Editing a nanobody against a Lactobacillus-family DNA repair methyltransferase

The binder covers a surface of helices and loops on methylated-DNA--[protein]-cysteine S-methyltransferase from Lacticaseibacillus. On one side lies a helix rich in acidic residues, and beside it is a mixed patch of polar and hydrophobic groups. All structures and binding effects here are computational predictions, with no experimental measurements behind them.

Target sequence, possibly one domain of the protein: MSYQYEFVDTNMGRFLLMSRADRLVYVGGPQSQLEDAREMLHLTDDAQFEANALAPGLVASFRTLLTGETTPMDPCLYAVHGTDFQQTVYEQLRAVPFGETRTYSQLAEAIGRPNSVRAVAHAVAQNPLLIVQPCHRIVPKAGGIGQYSGGRDLKRKLLDFEAGKCVDLPM

Starting nanobody sequence: QVQLVESGGGLVQAEGSLRLSCLVSGDIFSTNNMGWYRQAPGKQREFVARIRPDGSTRYADSVRGRFTISKDNSKKTLYLQMGSLQPEDTAVYYCRLFTSFGYWGQGTQVTVSS

Folding the sequences together gives this model.
């Protein structure tokens, strides 16, 4: 199975974008590598990767998400990998508006599974489409920005950006 | 909050062995794929090995048969047992957590002398 990929430099860092059949299937944050996409998408060892072959519209649409545009990416431009449960979580994740946040408990309640908060948190952590599916908008009830470390700067920057705060952008 | 702390690097003679450790803080150790990457001077960071929660493993061709990845869920520690080391294995080794935002440790230096 053949996948196209491109590293895209942005004001939020260098992202790894991957497509199949002209739809985004993976967006990885700064320092992501092809093997991260392989693991997050559960790809087989015989998956083929073609560098610098993304359709130009995919890159442009992705960049628009980082300019303060509040309109979500056109669903025709991406395809979401995941189990039926993950798809249910991701549907509600995509419904969280630009500039707003939800707790993991609120997300669990929204899908009708209020007792499944750990499973929801795991699904959010497995989101294959960073930015496109706005997992940065899901935060713990106690405050802070959640369970991660190396990505903590990016999540903080994204949340500050969406709240209209001054951000120290990499370039 | 998640932190990844690598240890166990050092200087070793060719054909020698080392065991790397990665201590993971936080609740996400047992439920996520984890792995090791390495970066030699002047080269891009490359995949070494990964282990899934079900215990299944995958190795880069260059290390298969010489390296063994494992984990201890009770200690929240990921291991890389490296045997038959060669000068080409000289690199900074990084622990990796495979999540949407991803996590890297600070790295530990392995130097293999001929």
């Amino acid at each position: 199975m053949s996948y196209q990929y491109e590293f895209v430099d942005t004001n939020m860092g260098r992202f790894l974008l991957m497509s199949r059949a002209d739809r985004l299937v993976y967006v990885g944050g700064p320092q992501s590598q092809l093997e991260d996409a392989r693991e997050m998408l559960h790809l087989t060892d015989d998956a083929q990767f073609e560098a610098n072959a993304l359709a130009p519209g995919l890159v442009a649409s992705f960049r628009t998400l980082l300019t303060g545009e509040t309109t979500p990416m056109d669903p025709c431009l991406y395809a979401v990998h995941g189990t039926d449960f993950q798809q249910t979580v991701y549907e509600q994740l995509r419904a969280v508006p630009f500039g707003e946040t939800r707790t993991y408990s609120q997300l669990a309640e929204a899908i009708g599974r209020p007792n499944s908060v750990r499973a929801v948190a795991h699904a959010v952590a497995q989101n294959p489409l960073l930015i496109v599916q706005p997992c940065h908008r899901i935060v713990p009830k106690a405050g802070g920005i959640g369970q991660y470390s190396g990505g903590r700067d990016l999540k903080r920057k994204l949340l500050d950006f969406e709240a209209g705060k001054c951000v120290d952008l990499p370039m | 909050q998640v932190q990844l702390v690598e240890s166990g690097g050092g200087l070793v003679q060719a054909e020698g062995s080392l065991r790397l450790s990665c201590l993971v803080s936080g609740d996400i150790f047992s439920t996520n794929n984890m792995g090791w990457y390495r970066q030699a001077p002047g080269k891009q960071r490359e995949f070494v090995a990964r282990i899934r929660p079900d215990g299944s493993t995958r190795y880069a061709d260059s290390v298969r048969g010489r390296f063994t990845i494992s984990k201890d869920n009770s200690k929240k520690t990921l291991y890389l047992q490296m045997g038959s080391l060669q000068p080409e294995d000289t690199a900074v080794y990084y622990c990796r957590l495979f999540t949407s935002f991803g996590y890297w440790g600070q790295g530990t230096q392995v130097t293999v002398s001929s």

Residues are numbered sequentially along each chain, without an antibody numbering scheme. Every edit is in the binder, and each candidate is compared with the working design, the best so far, which is initially the starting nanobody.

1. Problem: Is the version with I28S in CDR1 and R58L in CDR2 a better binder than the working design? Solution: No, it is predicted to be poorer. Binder R58 forms salt bridges with target E35 and D45, despite lying near the positive target R38. Leucine has no charge and only grazes D45. Binder position 28 makes no lasting contact either way, so the lost bridges are the likelier cause.

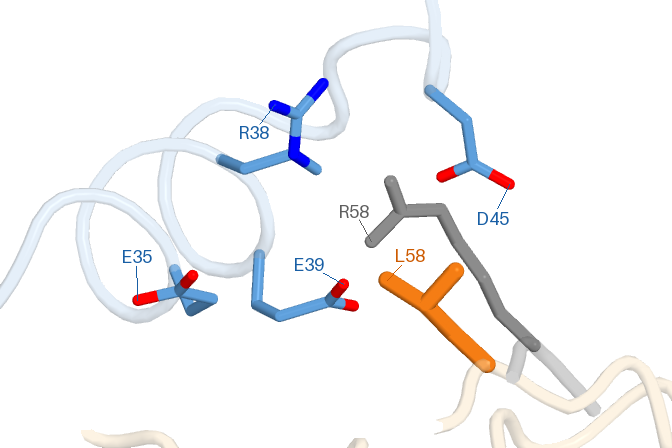
R58L near target E35, R38, E39 and D45, with the old side chain gray, the new one orange and target residues blue. The close-ups each come from a single predicted structure, whose polar contacts are dashed; only those that persist from model to model count as bonds in the text.

2. Problem: Imagine a candidate with T31S in CDR1, R58V and F101H in CDR3. How would its affinity compare? Solution: Predicted affinity is far lower, and no reliable pose emerges. Valine cannot keep the salt bridges of binder R58. Histidine is more polar than binder F101, which nestles among target L130, C135, H136 and L154. Binder T31 only brushes target H122, but the effects cannot be separated.

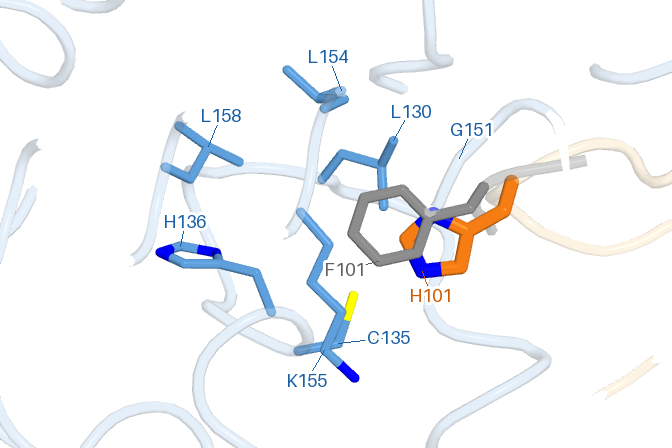
F101H among target L130, C135, H136, L154 and L158.

3. Problem: How would binding shift with R58N alone? Solution: It would probably weaken sharply. The model cannot place this binder with confidence. Asparagine is polar but short and neutral, suggesting that target E35 and D45 call for arginine's reach and charge. The contacts do not explain why it fares worse than the leucine candidate.

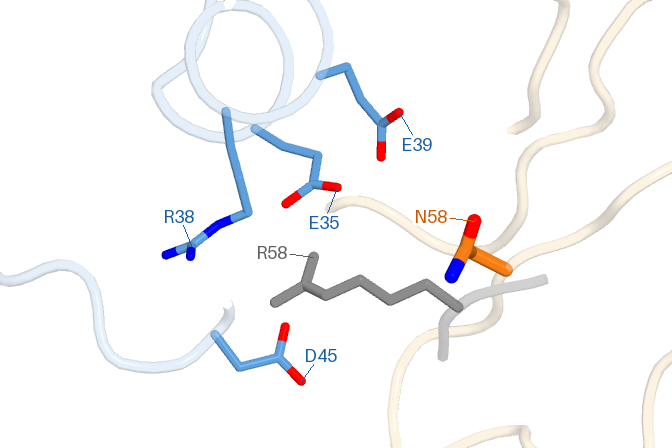
R58N near target E35, R38, E39 and D45.

4. Problem: Do R50W in CDR2 and F101K and G102N in CDR3 make a better binder? Solution: No, the prediction is a much poorer one, with no dependable pose. Tryptophan cannot preserve the salt bridge from binder R50 to target E39, and lysine brings charge to the largely hydrophobic site of binder F101. Binder G102 had only skimmed target G151. Any of these edits could contribute.

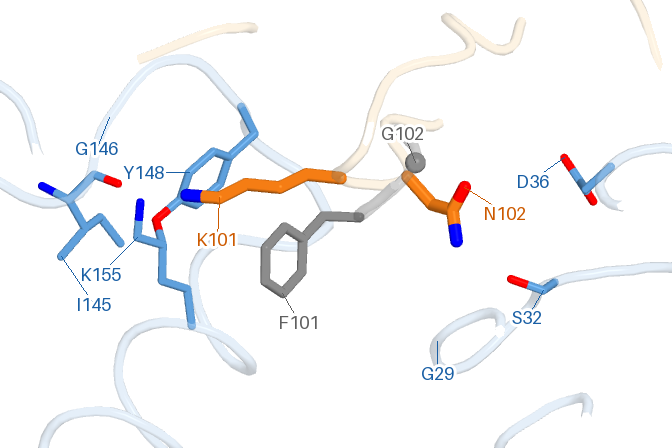
F101K and G102N laid onto the earlier design's pose, near target D36, G146, Y148 and K155.

5. Problem: Suppose the only difference is T99A in CDR3. How would affinity compare? Solution: It is predicted to be lower. Alanine still rests against target A125, as threonine does, but the hydrogen bond between binder N32 and target Q126 disappears. The branched threonine may help hold the neighboring loops in place.

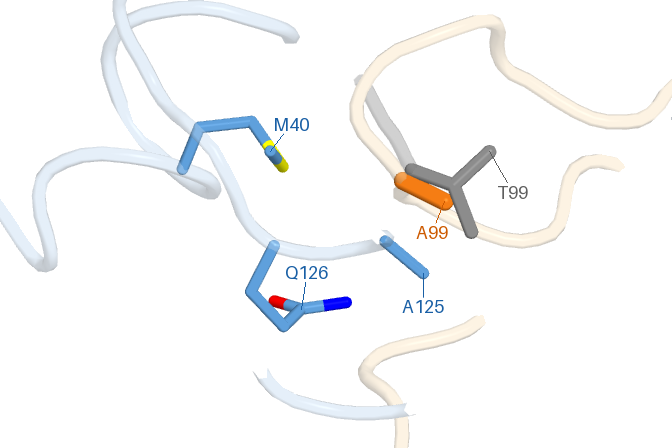
T99A beside target M40, A125 and Q126.

6. Problem: How would binding respond to T31N, T99S and, also in CDR3, S100P? Solution: It would likely weaken greatly, and the pose becomes uncertain. Binder S100 hydrogen-bonds to the backbone of target V124, A125 and N127. Proline has neither a hydroxyl nor a backbone NH, which makes it a plausible cause. Serine also removes the branch at binder position 99, and T31N alters a marginal contact with target H122.

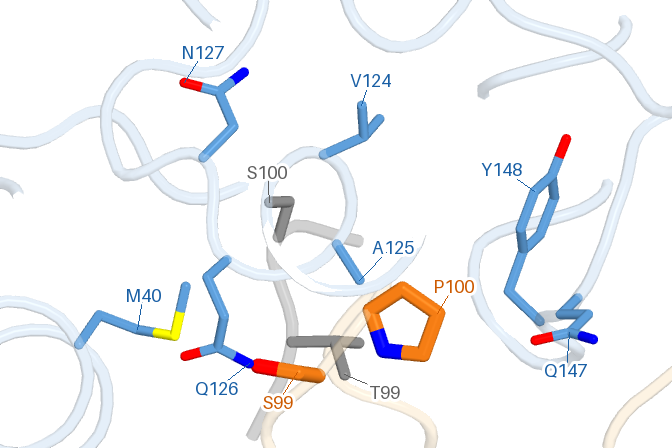
S100P and T99S laid onto the earlier design's pose, near target V124, A125, Q126 and N127.

7. Problem: Is the version with N33H in CDR1 a better binder? Solution: Yes, it is predicted to be better. Histidine keeps asparagine's hydrogen bond to target E39 and adds ring packing against E39 and target H42. Binder R50 also gains a salt bridge to target D45, and binder R52 bonds to the backbone of target L43. The ring appears to seat this side more snugly. N33H joins the working design.

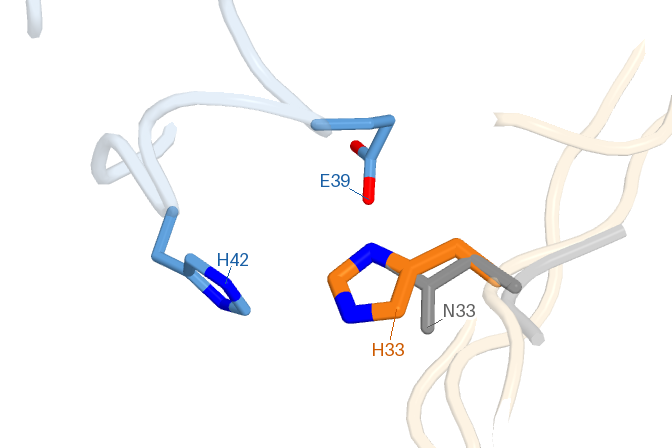
N33H beside target E39 and H42.

8. Problem: Picture the working design with S100R. How would its affinity compare? Solution: Computed affinity is far lower, with no trustworthy pose. Binder S100 sits close against the backbone of target V124, A125 and N127, where a long, charged arginine probably has no room.

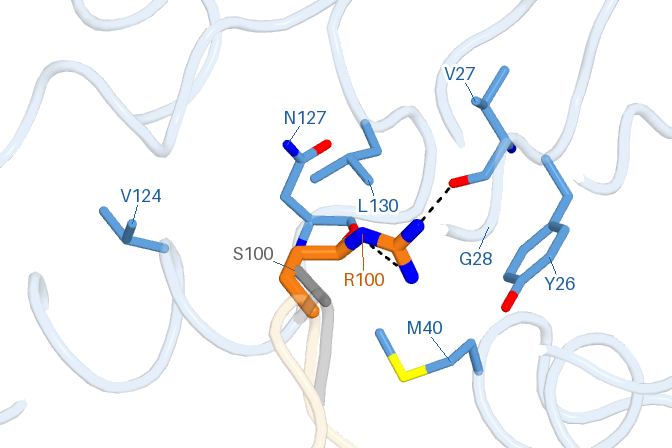
S100R near target M40, V124, N127 and L130.

9. Problem: How would binding shift with S100A and Y103G, both in CDR3? Solution: It would probably strengthen. Alanine gives up the hydroxyl's bonds but keeps the backbone bond to target A125 and packs against target N127. Glycine trades tyrosine's packing on target Y148 for a backbone bond to target S149, while binder W104 loses its bond to target Q31. Removing the ring may let the backbones approach, though neither edit is tested alone. Both are carried forward.

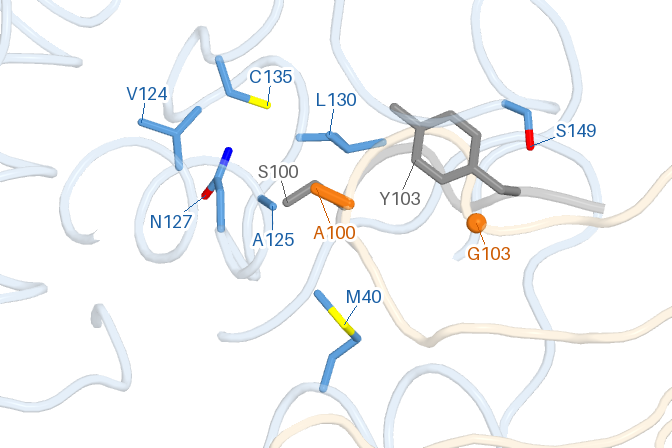
S100A and Y103G near target V124, A125, N127 and S149.

10. Problem: Do I28L and T31S give a better binder? Solution: No, the two designs are predicted to be on par. Binder I28, which by now leans on target Y148, becomes a leucine leaning on target H122. At binder position 31, serine touches H122 as lightly as threonine does. One contact seems to replace another, and binder R58 loses some contact with target E35 and D45. The working design stays.

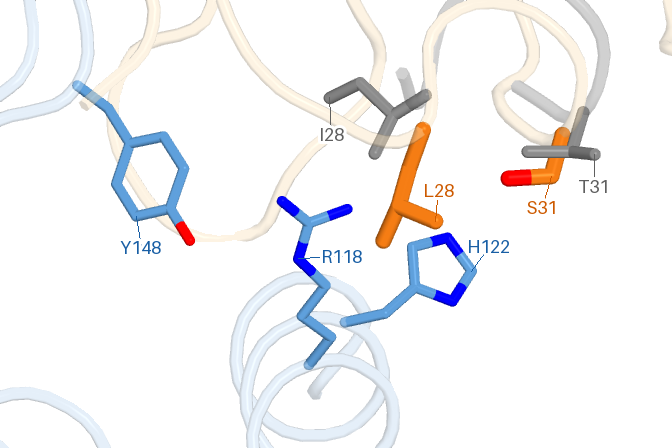
I28L and T31S near target R118, H122 and Y148.

11. Problem: Imagine a version that differs only by H33N. How would its affinity compare? Solution: Predicted affinity is lower. Asparagine keeps the hydrogen bond to target E39 but loses histidine's packing there and its contacts with target H42. The links from binder R50 to target D45 and from binder R52 to target L43 also go. This mirrors candidate 7 and supports a role for the ring.

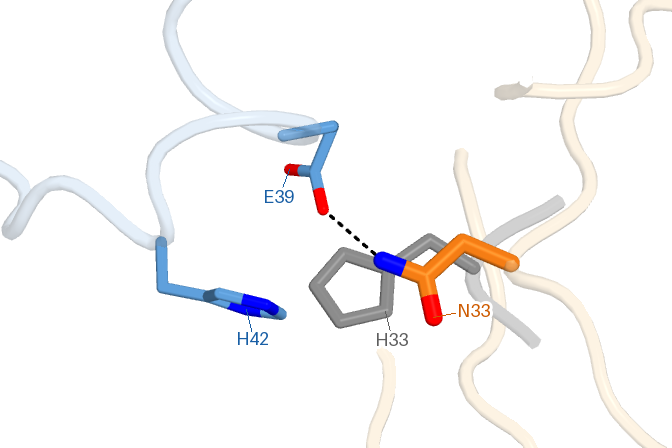
H33N beside target E39 and H42.

12. Problem: How would binding change with T57P in CDR2 and L97G and F101Y in CDR3? Solution: It would likely weaken a great deal. Proline loses a faint contact with target D45, and glycine removes the packing of binder L97 on target Y148. Tyrosine stays in the F101 site and reaches Y148, but leaves target K155 and L158. A poorly accommodated hydroxyl or a looser CDR3 could be responsible.

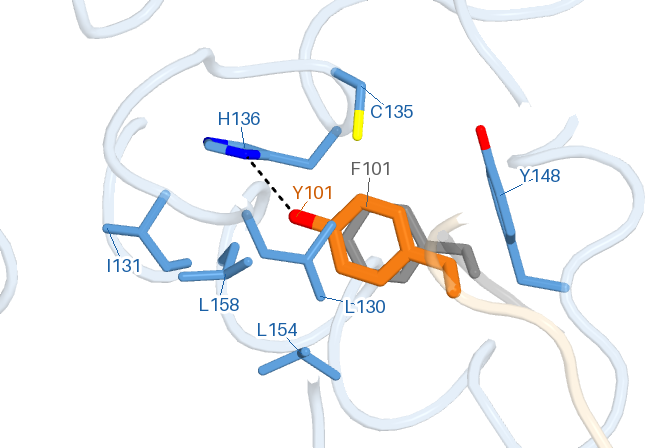
F101Y among target L130, C135, H136, Y148, L154 and L158.

13. Problem: Is the version with T31I, T99V and A100S a better binder? Solution: Yes, the prediction favors it. Isoleucine turns a glancing contact with target H122 into packing, and binder I28 joins in. Valine keeps threonine's branched shape and its contacts with target A125 and Y148. Serine restores side-chain bonds to the backbone of target A125 and N127. The credit cannot be divided, and all three edits enter the working design.

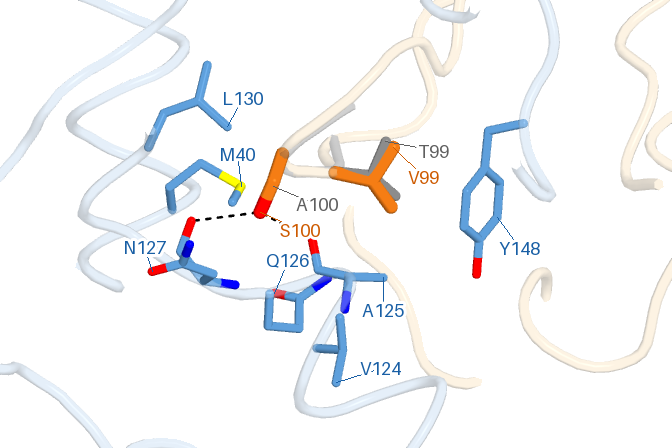
A100S and T99V near target A125, Q126, N127 and Y148.

14. Problem: Consider R52G in CDR2 with F98W in CDR3. How would affinity compare? Solution: Modelled affinity is far lower. Glycine forfeits the salt bridge from binder R52 to target E39 and the bond to target L43. Tryptophan keeps phenylalanine's packing on target D36 and E39, adding a hydrogen bond to D36 and contact with target M40. Losing the arginine may outweigh those gains, or the larger ring may itself strain the fit.

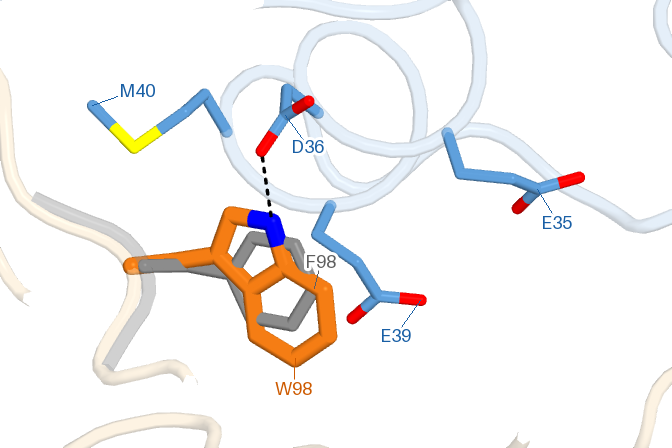
F98W beside target E35, D36, E39 and M40.

15. Problem: How would binding shift with N32Q in CDR1, R58H and S100G? Solution: It would probably weaken sharply. The binder changes position, and glutamine fails to keep the hydrogen bonds from binder N32 to target H122 and Q126. Histidine touches target D45 without arginine's salt bridges. Glycine keeps the backbone bond to target A125 and adds one to target S149, but lacks serine's hydroxyl. Each loss may play a part.

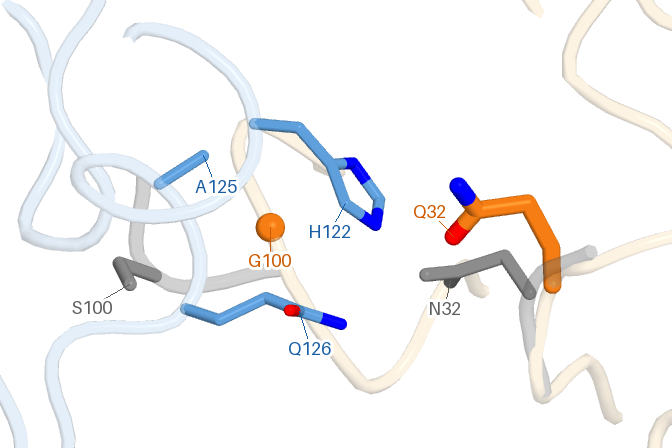
S100G and N32Q near target H122, A125 and Q126, with the old binder laid onto the new pose.

16. Problem: Do R58E and S100Q make a better binder? Solution: No, it is predicted to be much poorer, and no convincing pose is found. Glutamate would face the like charges of target E35 and D45, while glutamine would probably crowd the target backbone that binder S100 bonds to. Both readings agree with the earlier single edits at these positions.

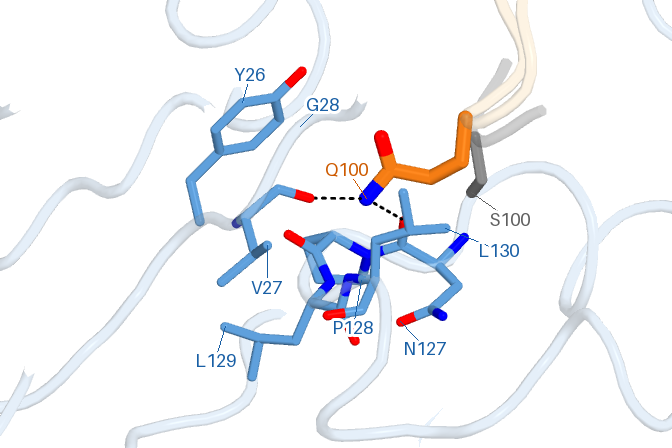
S100Q near target N127, P128, L129 and L130.

17. Problem: Imagine a candidate with H33N and G103Y. How would its affinity compare? Solution: Expected affinity is far lower. Asparagine again loses target H42. Tyrosine gives up the backbone bond to target S149 and merely grazes target Q147, while binder Q1 and V2 lose bonds to target R152 and Q147. The drop exceeds that of H33N alone, suggesting that binder G103 matters, although the working design has changed since that test.

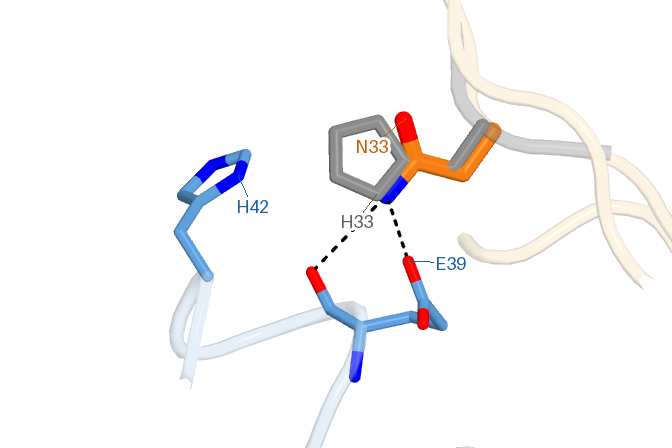
H33N beside target E39 and H42.

18. Problem: How would binding respond to V99L and G102N? Solution: It would likely weaken. Leucine leaves valine's partners, target A125 and Y148, for target M40 and Q126. Asparagine bonds to target Q147, where glycine had only skimmed the adjoining loop. The binder shifts, and its Q1 and V2 lose bonds to target R152 and Q147. Either larger side chain may displace CDR3.

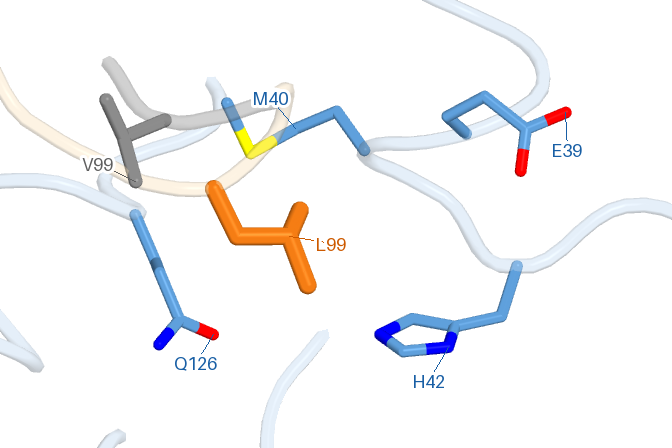
V99L near target E39, M40, H42 and Q126, with the old binder laid onto the new pose.

The best design overall is candidate 13, which differs from the start by T31I, N33H, T99V and Y103G. It is predicted to bind far better than the starting nanobody, and its interface is modelled with confidence.

Final sequence: QVQLVESGGGLVQAEGSLRLSCLVSGDIFSINHMGWYRQAPGKQREFVARIRPDGSTRYADSVRGRFTISKDNSKKTLYLQMGSLQPEDTAVYYCRLFVSFGGWGQGTQVTVSS

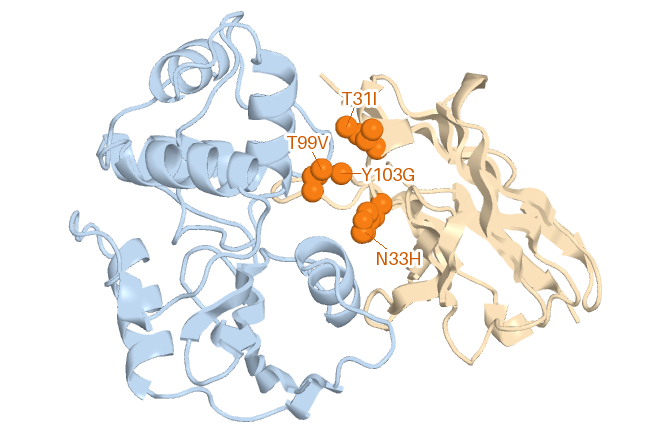
The final complex, with the target pale blue, the binder pale orange and side chains that differ from the start as orange spheres.

Facing the target's acidic E35, D36, E39 and D45, the predictions favor arginines at binder positions 50, 52, 58 and 96. The evidence is clearest at 58, while 96 is untested. Histidine is preferred over asparagine at binder position 33, where it meets target E39 and H42.

In CDR3, the predictions favor a compact, branched residue at 99 and a small one at 100, either serine or alanine, against the target backbone around A125. Phenylalanine at 101 fills the site lined by target L130, C135, H136 and L154, and glycine at 103 bonds to the backbone of target S149. In CDR1, I31 and N32 engage target H122. Support for positions 31, 32, 101 and 103 comes only from combined edits.

The changes to avoid, on these predictions, are removing the positive charge at binder position 58, shrinking 99 to alanine and placing a long side chain at 100. Proline at 100 and more polar residues at 101 also appear only in much poorer candidates, though always alongside other edits.